# Design review: a minibinder for a DUF6841 protein

The target is a DUF6841 domain-containing protein from leotiomyceta, and the sequence may cover just one of its domains. Its binding site is lined by helices and strands, with aromatic and aliphatic residues alongside polar and charged ones.

Target sequence: MSSSESITEEAAQQLDNYLSTFNAGDFGGVAKFYDEPFVSISRAGVSVIRDHKAAEDLLVSTVERLKKDGFSNSVWAAPKKVIVLDEAGLVLVSCPCRRLRQDGTLCEQFTATYTMRKTDDQRWLIVAIHTHPFTNQLNQES

Starting binder, 72 residues: MSEEERRRKMARVFELIDRLAELEEEGAEYDEFMDAIFEALDILAEIGDPEARALAAEVRAYKSEVNMDFAL

Folding the sequences together gives this model.
């Protein structure tokens, strides 16, 4: 069984591994989840991150700033929504995220929607990240 | 904190909020946005009263809308 079922399970698992690596503070490891380059998008614009070293440096500085506001760790706040764009290995994966303080109170929350591609060597890479409001999640008809 | 100190700190916060609007029009770099946002949040945390906390929530909501940090 290949098909969209297998791809959906793989992509969702990749996002869990990505969150785990981030929460462990392994930002060099987090960087390897990204393509080179990849893009970060919000209503404010587009940022292109050229390579893994740039991604790691930005993660380090970002997390240090977040920690000043009490940030401890992040959690996925709902099941991931996966839309298969190409069964050969192109998907969107969307999930609301909460940034929490050590005492469990909310720092901030948002929804991240990832474009992921599967490489010839069977690895999933994040090629684009859309950050948008927590309440503005991707709709799926039930 | 004294009334005058509070007033000075709130004035700086509003200056930073005005700066954010300017940065949007300029198409400024991500770090410039985050510097202004985090300075505003730091000052509001120093004030710490209900008005400051409400404004901090608004600043965080804005941060989430313009956020291009790809961190989790």
């Amino acid at each position: 069984m290949s098909s969209s079922e297998s791809i959906t399970e793989e992509a969702a698992q990749q996002l869990d591994n990505y969150l785990s690596t981030f929460n462990a503070g392994d930002f060099g490891g987090v960087a390897k989840f990204y393509d080179e380059p990849f893009v970060s998008i919000s209503r404010a614009g587009v940022s292109v991150i050229r390579d893994h070293k740039a991604a790691e440096d930005l993660l380090v500085s970002t997390v240090e700033r977040l920690k000043k506001d009490g940030f401890s760790n992040s959690v996925w706040a709902a099941p991931k929504k996966v839309i298969v764009l190409d069964e050969a290995g192109l998907v969107l994966v969307s999930c609301p995220c909460r940034r929490l303080r050590q005492d469990g109170t909310l720092c901030e929350q948002f929804t991240a929607t990832y474009t992921m591609r599967k490489t010839d060597d069977q690895r999933w890479l994040i090629v684009a990240i859309h950050t948008h409001p927590f309440t503005n999640q991707l709709n799926q008809e039930s | 904190m004294s009334e005058e100190e509070r007033r000075r700190k709130m004035a700086r916060v509003f200056e930073l909020i005005d700066r954010l609007a300017e940065l949007e029009e300029e198409g400024a770099e991500y770090d410039e946005f985050m510097d202004a946002i985090f300075e505003a949040l730091d000052i509001l945390a120093e004030i710490g009263d209900p008005e400051a906390r409400a404004l901090a929530a608004e600043v965080r909501a804005y941060k989430s809308e313009v956020n291009m940090d790809f961190a989790l």

Every structure and outcome here is a computational prediction, and nothing has been measured in the laboratory.

The starting binder engages the site through its C-terminal loop. Binder M68 rests against target S47, and binder D69 forms a salt bridge with target R99. The binder's F70, A71 and L72 lie against mostly hydrophobic surface. Each round modifies the best design so far and is judged against it.

## The C-terminus and helix 2

Round 1 makes the binder change L72V, which is predicted to be tolerated, with no clear gain, so it is not kept. Like leucine, valine touches target Y18, L19, F22 and W76, and its backbone hydrogen-bonds to target S74 and R99. The smaller hydrophobic side chain appears sufficient for this pocket.

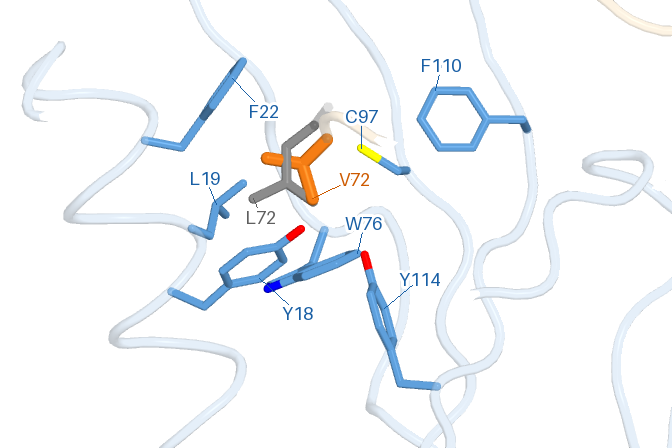
Binder L72V beside target Y18, L19, F22 and W76, with the old side chain gray, the new one orange and target residues blue. Dashes in these pictures mark polar contacts in a single prediction; some don't hold up in repeat predictions, and the text doesn't count them.

Round 2 tries F38L in binder helix 2 and gives a poorer predicted binder, which is set aside. The phenylalanine has no consistent target contact, yet the leucine variant cannot be placed reliably. The contacts do not explain this, though the ring may support the binder's own structure.

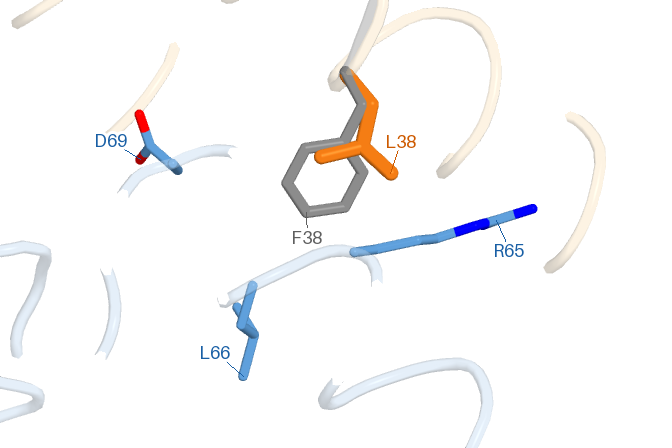
Binder F38L, overlaid on the earlier pose, near target R65, L66 and D69.

In round 3, L72E is predicted to impair binding and is dropped. The variant has no dependable binding position. A likely reason is the cost of burying a carboxylate among target Y18, L19, F22 and W76, which accept both leucine and valine.

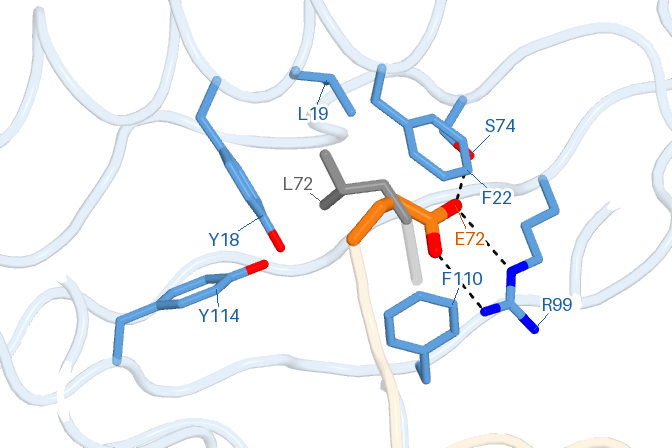
Binder L72E with target Y18, L19, F22, S74 and R99.

Round 4 combines M34I, F38Y and L72V, and predicted affinity is higher, so all three carry forward. Binder Y38 now lies against target R65, while binder I34 makes no lasting contact and V72 preserves the leucine's interactions. Elsewhere, binder E24 and D42 gain salt bridges to target R43 and R65 respectively, and binder M68 reaches target A44. Tyrosine is a plausible contributor, since aromatic rings pack well on arginine, but this round does not isolate it.

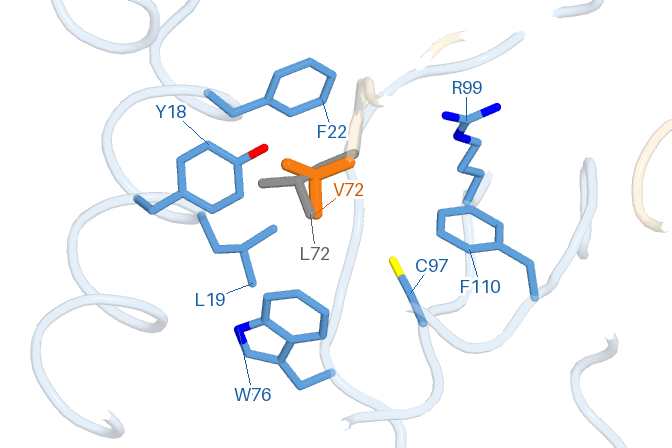
Binder L72V, one of the combined changes, among target Y18, L19, F22 and W76.

With F33L in round 5, the modelled interface improves, and the change is kept. Phenylalanine at this helix 2 position has no persistent target contact, and leucine only grazes target A44. So little contact hardly explains the gain, which may instead reflect how the binder's helices fit together.

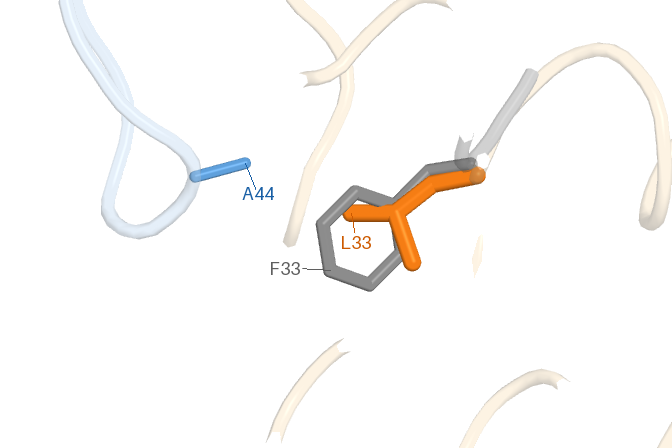
Binder F33L next to target A44.

## The binding loop and neighbouring helices

Round 6 introduces E24Y, K63D and F70V, a set predicted to be severely damaging and therefore discarded. Beforehand, binder E24 in helix 1 pairs with target R43, and binder K63 in helix 3 with target E108. Binder F70 nestles among target Y34, F38, S40, I49, A55, L58, L59 and I129. Afterwards, no convincing complex emerges. Removing a charge, facing an acid with another acid and underfilling a pocket could each contribute.

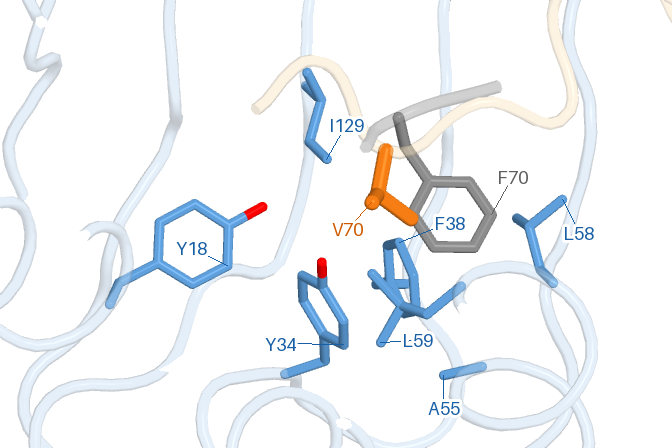
Binder F70V amid target Y34, F38, L58, L59 and I129.

E65Q, in round 7, leaves predicted affinity essentially unchanged and is not adopted. This helix 3 residue trades its salt bridge with target R43 for a hydrogen bond, suggesting that a neutral polar partner serves about as well as a charged one.

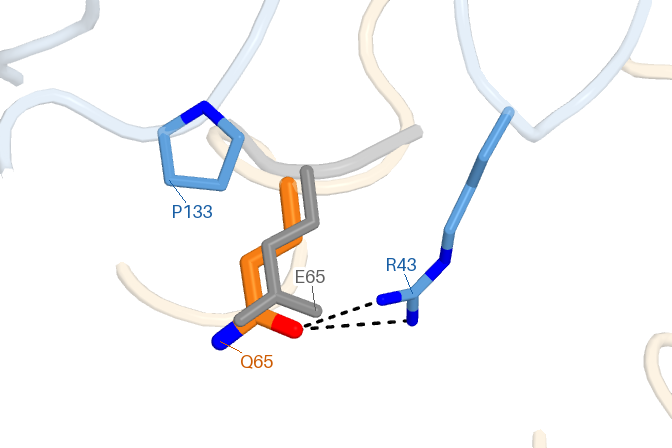
Binder E65Q near target R43 and P133.

Round 8 places M68R in the loop, which is predicted to improve binding and joins the best design so far. Methionine lies along target A44, G45, V46 and S47, with a backbone hydrogen bond to target S40. Arginine instead touches target G45 and hydrogen-bonds to target S47 and the backbone of V46. Its long, donor-rich side chain seems well matched to this strand.

Helix 2 contacts also shift: binder D31 and D35 form salt bridges with target R65, and binder I34 leans against it. Meanwhile, binder D42 loses its bridge to that arginine, and binder E24 and E65 lose theirs to target R43. The benefit may partly come from this rearrangement.

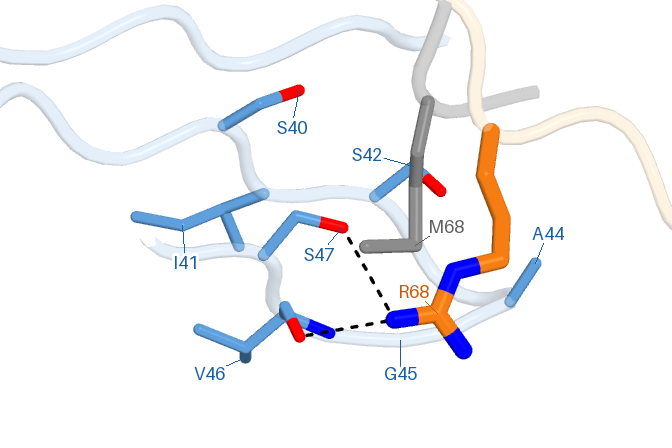
Binder M68R alongside target S40, A44, G45, V46 and S47.

Round 9 brings together R68K, D69A and F70Y, producing a far poorer predicted binder that is not retained. Its position on the target is uncertain. Lysine may not reproduce arginine's hydrogen bonds, alanine cannot form the salt bridge to target R99, and tyrosine adds a hydroxyl to a largely nonpolar pocket. Their effects cannot be separated here.

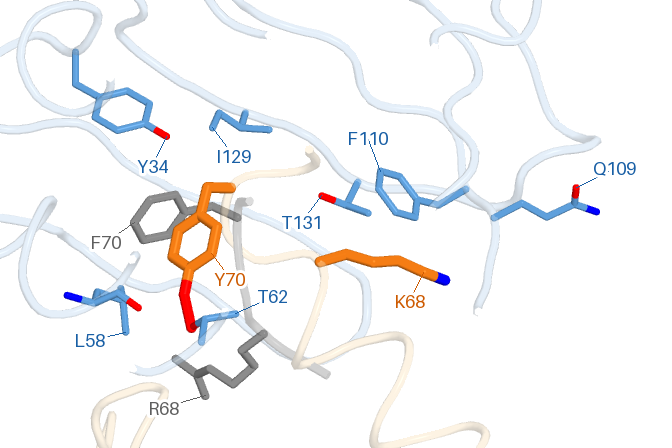
Binder F70Y and R68K with target Y34, L58, T62, F110 and I129.

Predicted affinity is lower with D69E in round 10, so the binder keeps its aspartate. Both acids touch target T62 and pair with target R99. With glutamate, binder A71 gains contact with target T62, while binder Y38 loses target K68. The extra methylene may nudge the binder out of position in order to preserve the salt bridge.

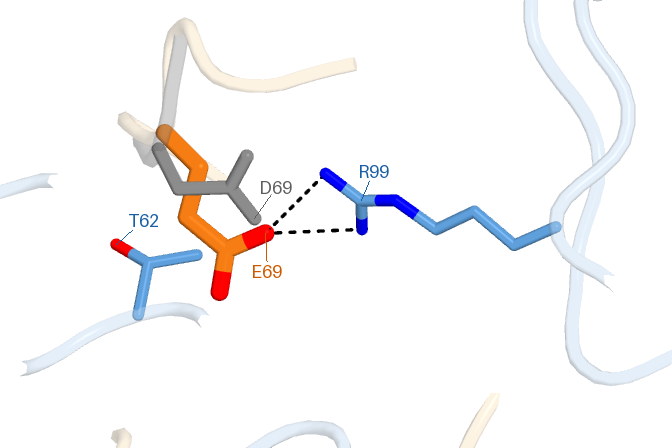
Binder D69E beside target T62 and R99.

## The helix 2 face and the loop tip

In round 11, L41Q is predicted to impair binding greatly and is rejected. Binder L41 rests against target D69, whereas the glutamine variant finds no reliable placement. That contact seems too modest to explain the loss, so leucine may also help hold helix 2 against the rest of the binder.

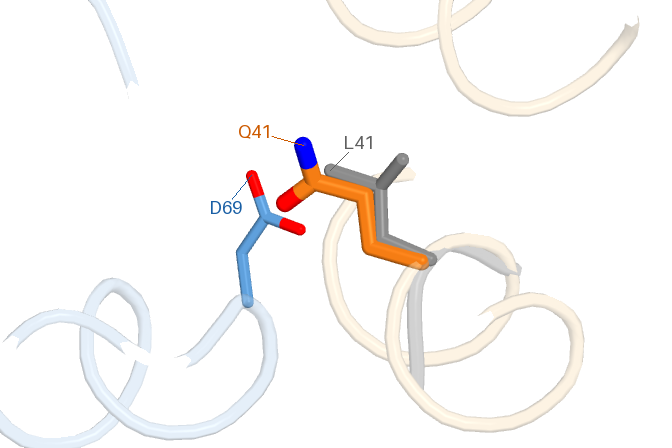
Binder L41Q, superimposed on the earlier pose, near target D69.

Round 12 applies Y38D, D69R and A71R; the modelled interface deteriorates sharply, and none is kept. The binder sits differently, and its residue 38 gives up contact with target R65, L66, K68 and D69. Binder R69 lies along target A44, G45 and V46, with the salt bridge to target R99 gone. Binder R71 leaves target F22 and pairs with target E108, close to the like charge of R99. The new contacts apparently fail to compensate, though no single change can be blamed.

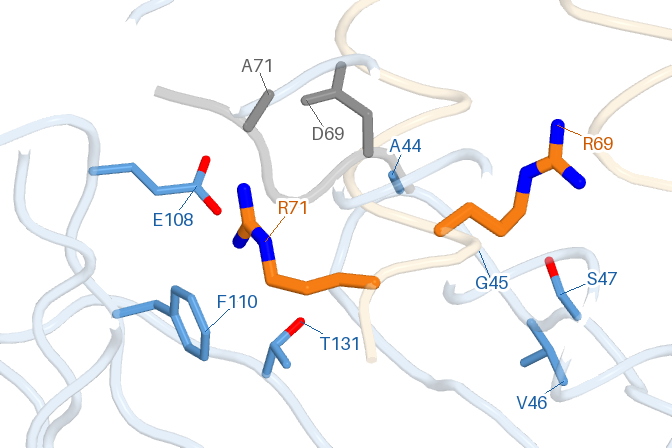
Binder A71R and D69R near target A44, V46, E108 and F110, with the old binder overlaid on the new pose.

Round 13's V72R yields a much poorer predicted binder, and valine stays. No trustworthy bound arrangement replaces valine's fit against target Y18, L19, F22 and W76. Together with L72E, this suggests that the pocket disfavors charged side chains of either sign.

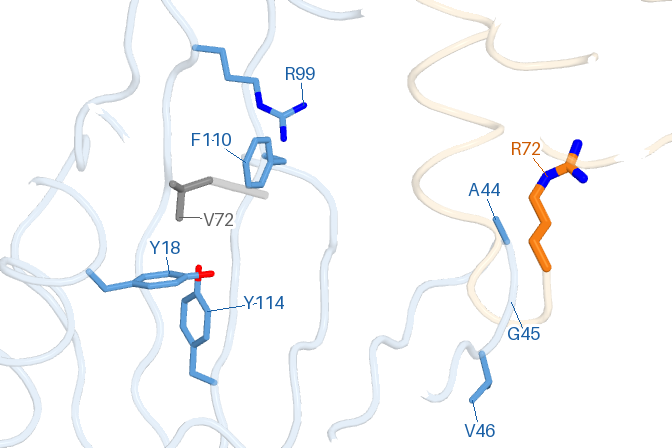
Binder V72R, laid over the earlier pose, with target Y18, R99, F110 and Y114.

Round 14 tests Y38M, D42E and A71V, and predicted affinity is far lower, so the set is dropped. Binder M38 retains only target R65 from the tyrosine's partners, while binder E42 still touches target K68. Binder V71 keeps alanine's contacts and adds target L59 and T62, but neighbouring binder F70 loses target A55. Lost aromatic packing or crowding in the loop could be responsible.

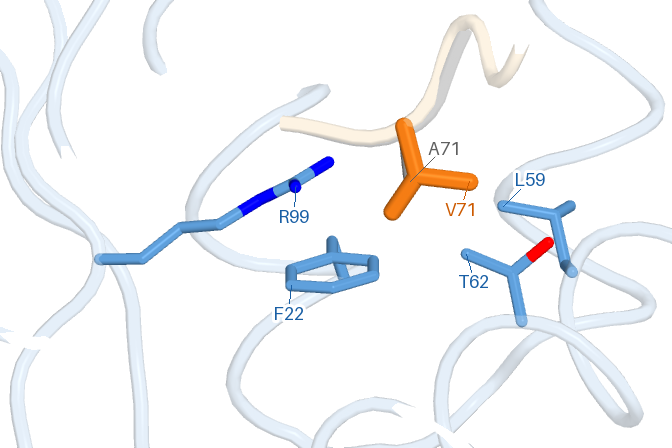
Binder A71V among target F22, L59, T62 and R99.

## The loop entrance and the aromatic pocket

N67D, in round 15, is predicted to be highly damaging and is not carried forward. Binder N67 only brushes target S42 and A44, yet the aspartate variant has no well-defined binding mode. The contacts offer little explanation; the added charge might alter the loop's shape.

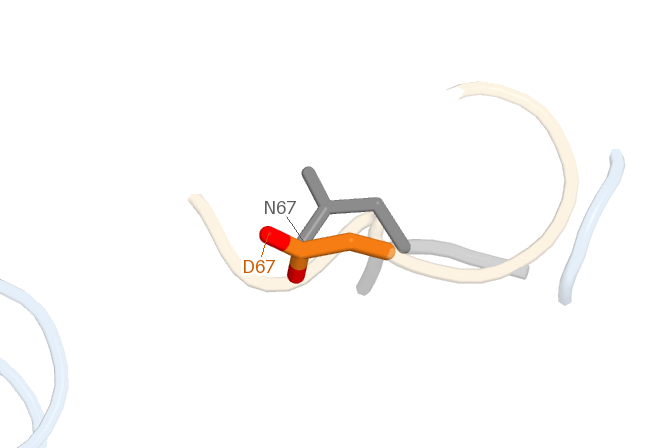
Binder N67D, overlaid on the earlier pose, with no target residue close enough to draw.

With R68F in round 16, the modelled interface deteriorates greatly, and arginine remains. Phenylalanine lies against target S42, A44 and G45 and makes a backbone hydrogen bond to target S40, but its ring cannot replace arginine's bonds to target V46 and S47. Binder D69 also approaches the like-charged target E108. Binder D31 loses target R65, and binder Y38 loses target L66 and K68. Since methionine also falls short of arginine, hydrogen bonding probably matters more here than hydrophobic bulk.

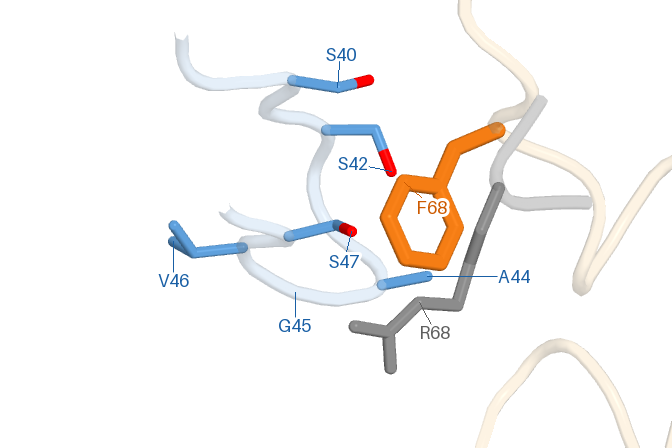
Binder R68F alongside target S40, S42, A44, G45, V46 and S47.

Round 17 makes F70Y alone, which is predicted to impair binding severely and is not adopted. Tyrosine keeps the ring's packing partners, hydrogen-bonds to the backbone of target A55 and bonds through its own backbone to target Y18. However, binder R68 loses its bond to target V46, and binder D42 loses target K68. The hydroxyl may cost more to bury and accommodate than the new bonds repay.

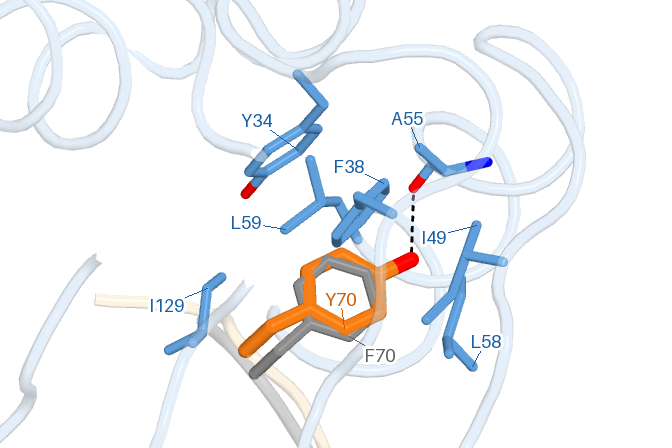
Binder F70Y surrounded by target Y34, F38, I49, A55, L58, L59 and I129.

## The whole interface

The best design overall carries F33L, M34I, F38Y, M68R and L72V. It is a far better predicted binder than the starting design, and its interface is modelled with confidence.

Final sequence: MSEEERRRKMARVFELIDRLAELEEEGAEYDELIDAIYEALDILAEIGDPEARALAAEVRAYKSEVNRDFAV

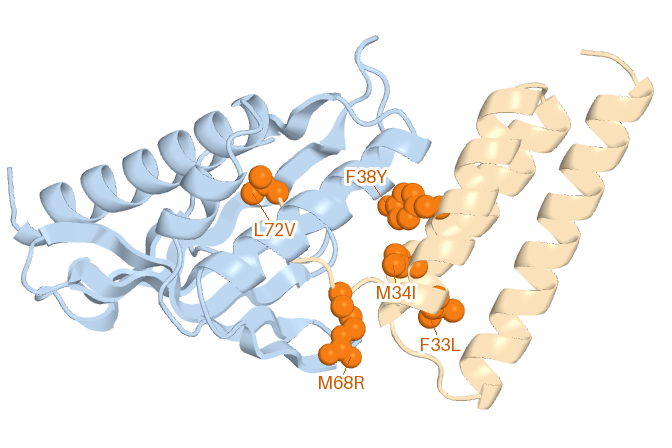
The final complex, with the target pale blue, the binder pale orange and side chains that differ from the start as orange spheres.

The predictions favor a binder whose C-terminal loop supplies hydrophobic anchors: phenylalanine at 70, and valine or leucine at 72. Around them, they favor arginine at 68 to hydrogen-bond with the target strand, and aspartate at 69 to pair with target R99. Binder N67 is worth preserving, as is probably the small A71, although it is only varied in combination.

On binder helix 2, the preferred face has tyrosine at 38 against the target helix bearing R65 and K68, acids at 31 and 35 near target R65, and leucines at 33 and 41. On helix 3, binder R60 and K63 pair with target D69 and E108 respectively, though their individual value is untested.

The predictions argue against charged side chains at binder 72, a hydroxyl on the ring at 70, a longer acid at 69, phenylalanine at 68, aspartate at 67, glutamine at 41 and loss of the ring at 38. Even conservative changes at binder 67, 69 and 70 lower predicted affinity, so this loop appears to need the proper shape as much as the proper chemistry.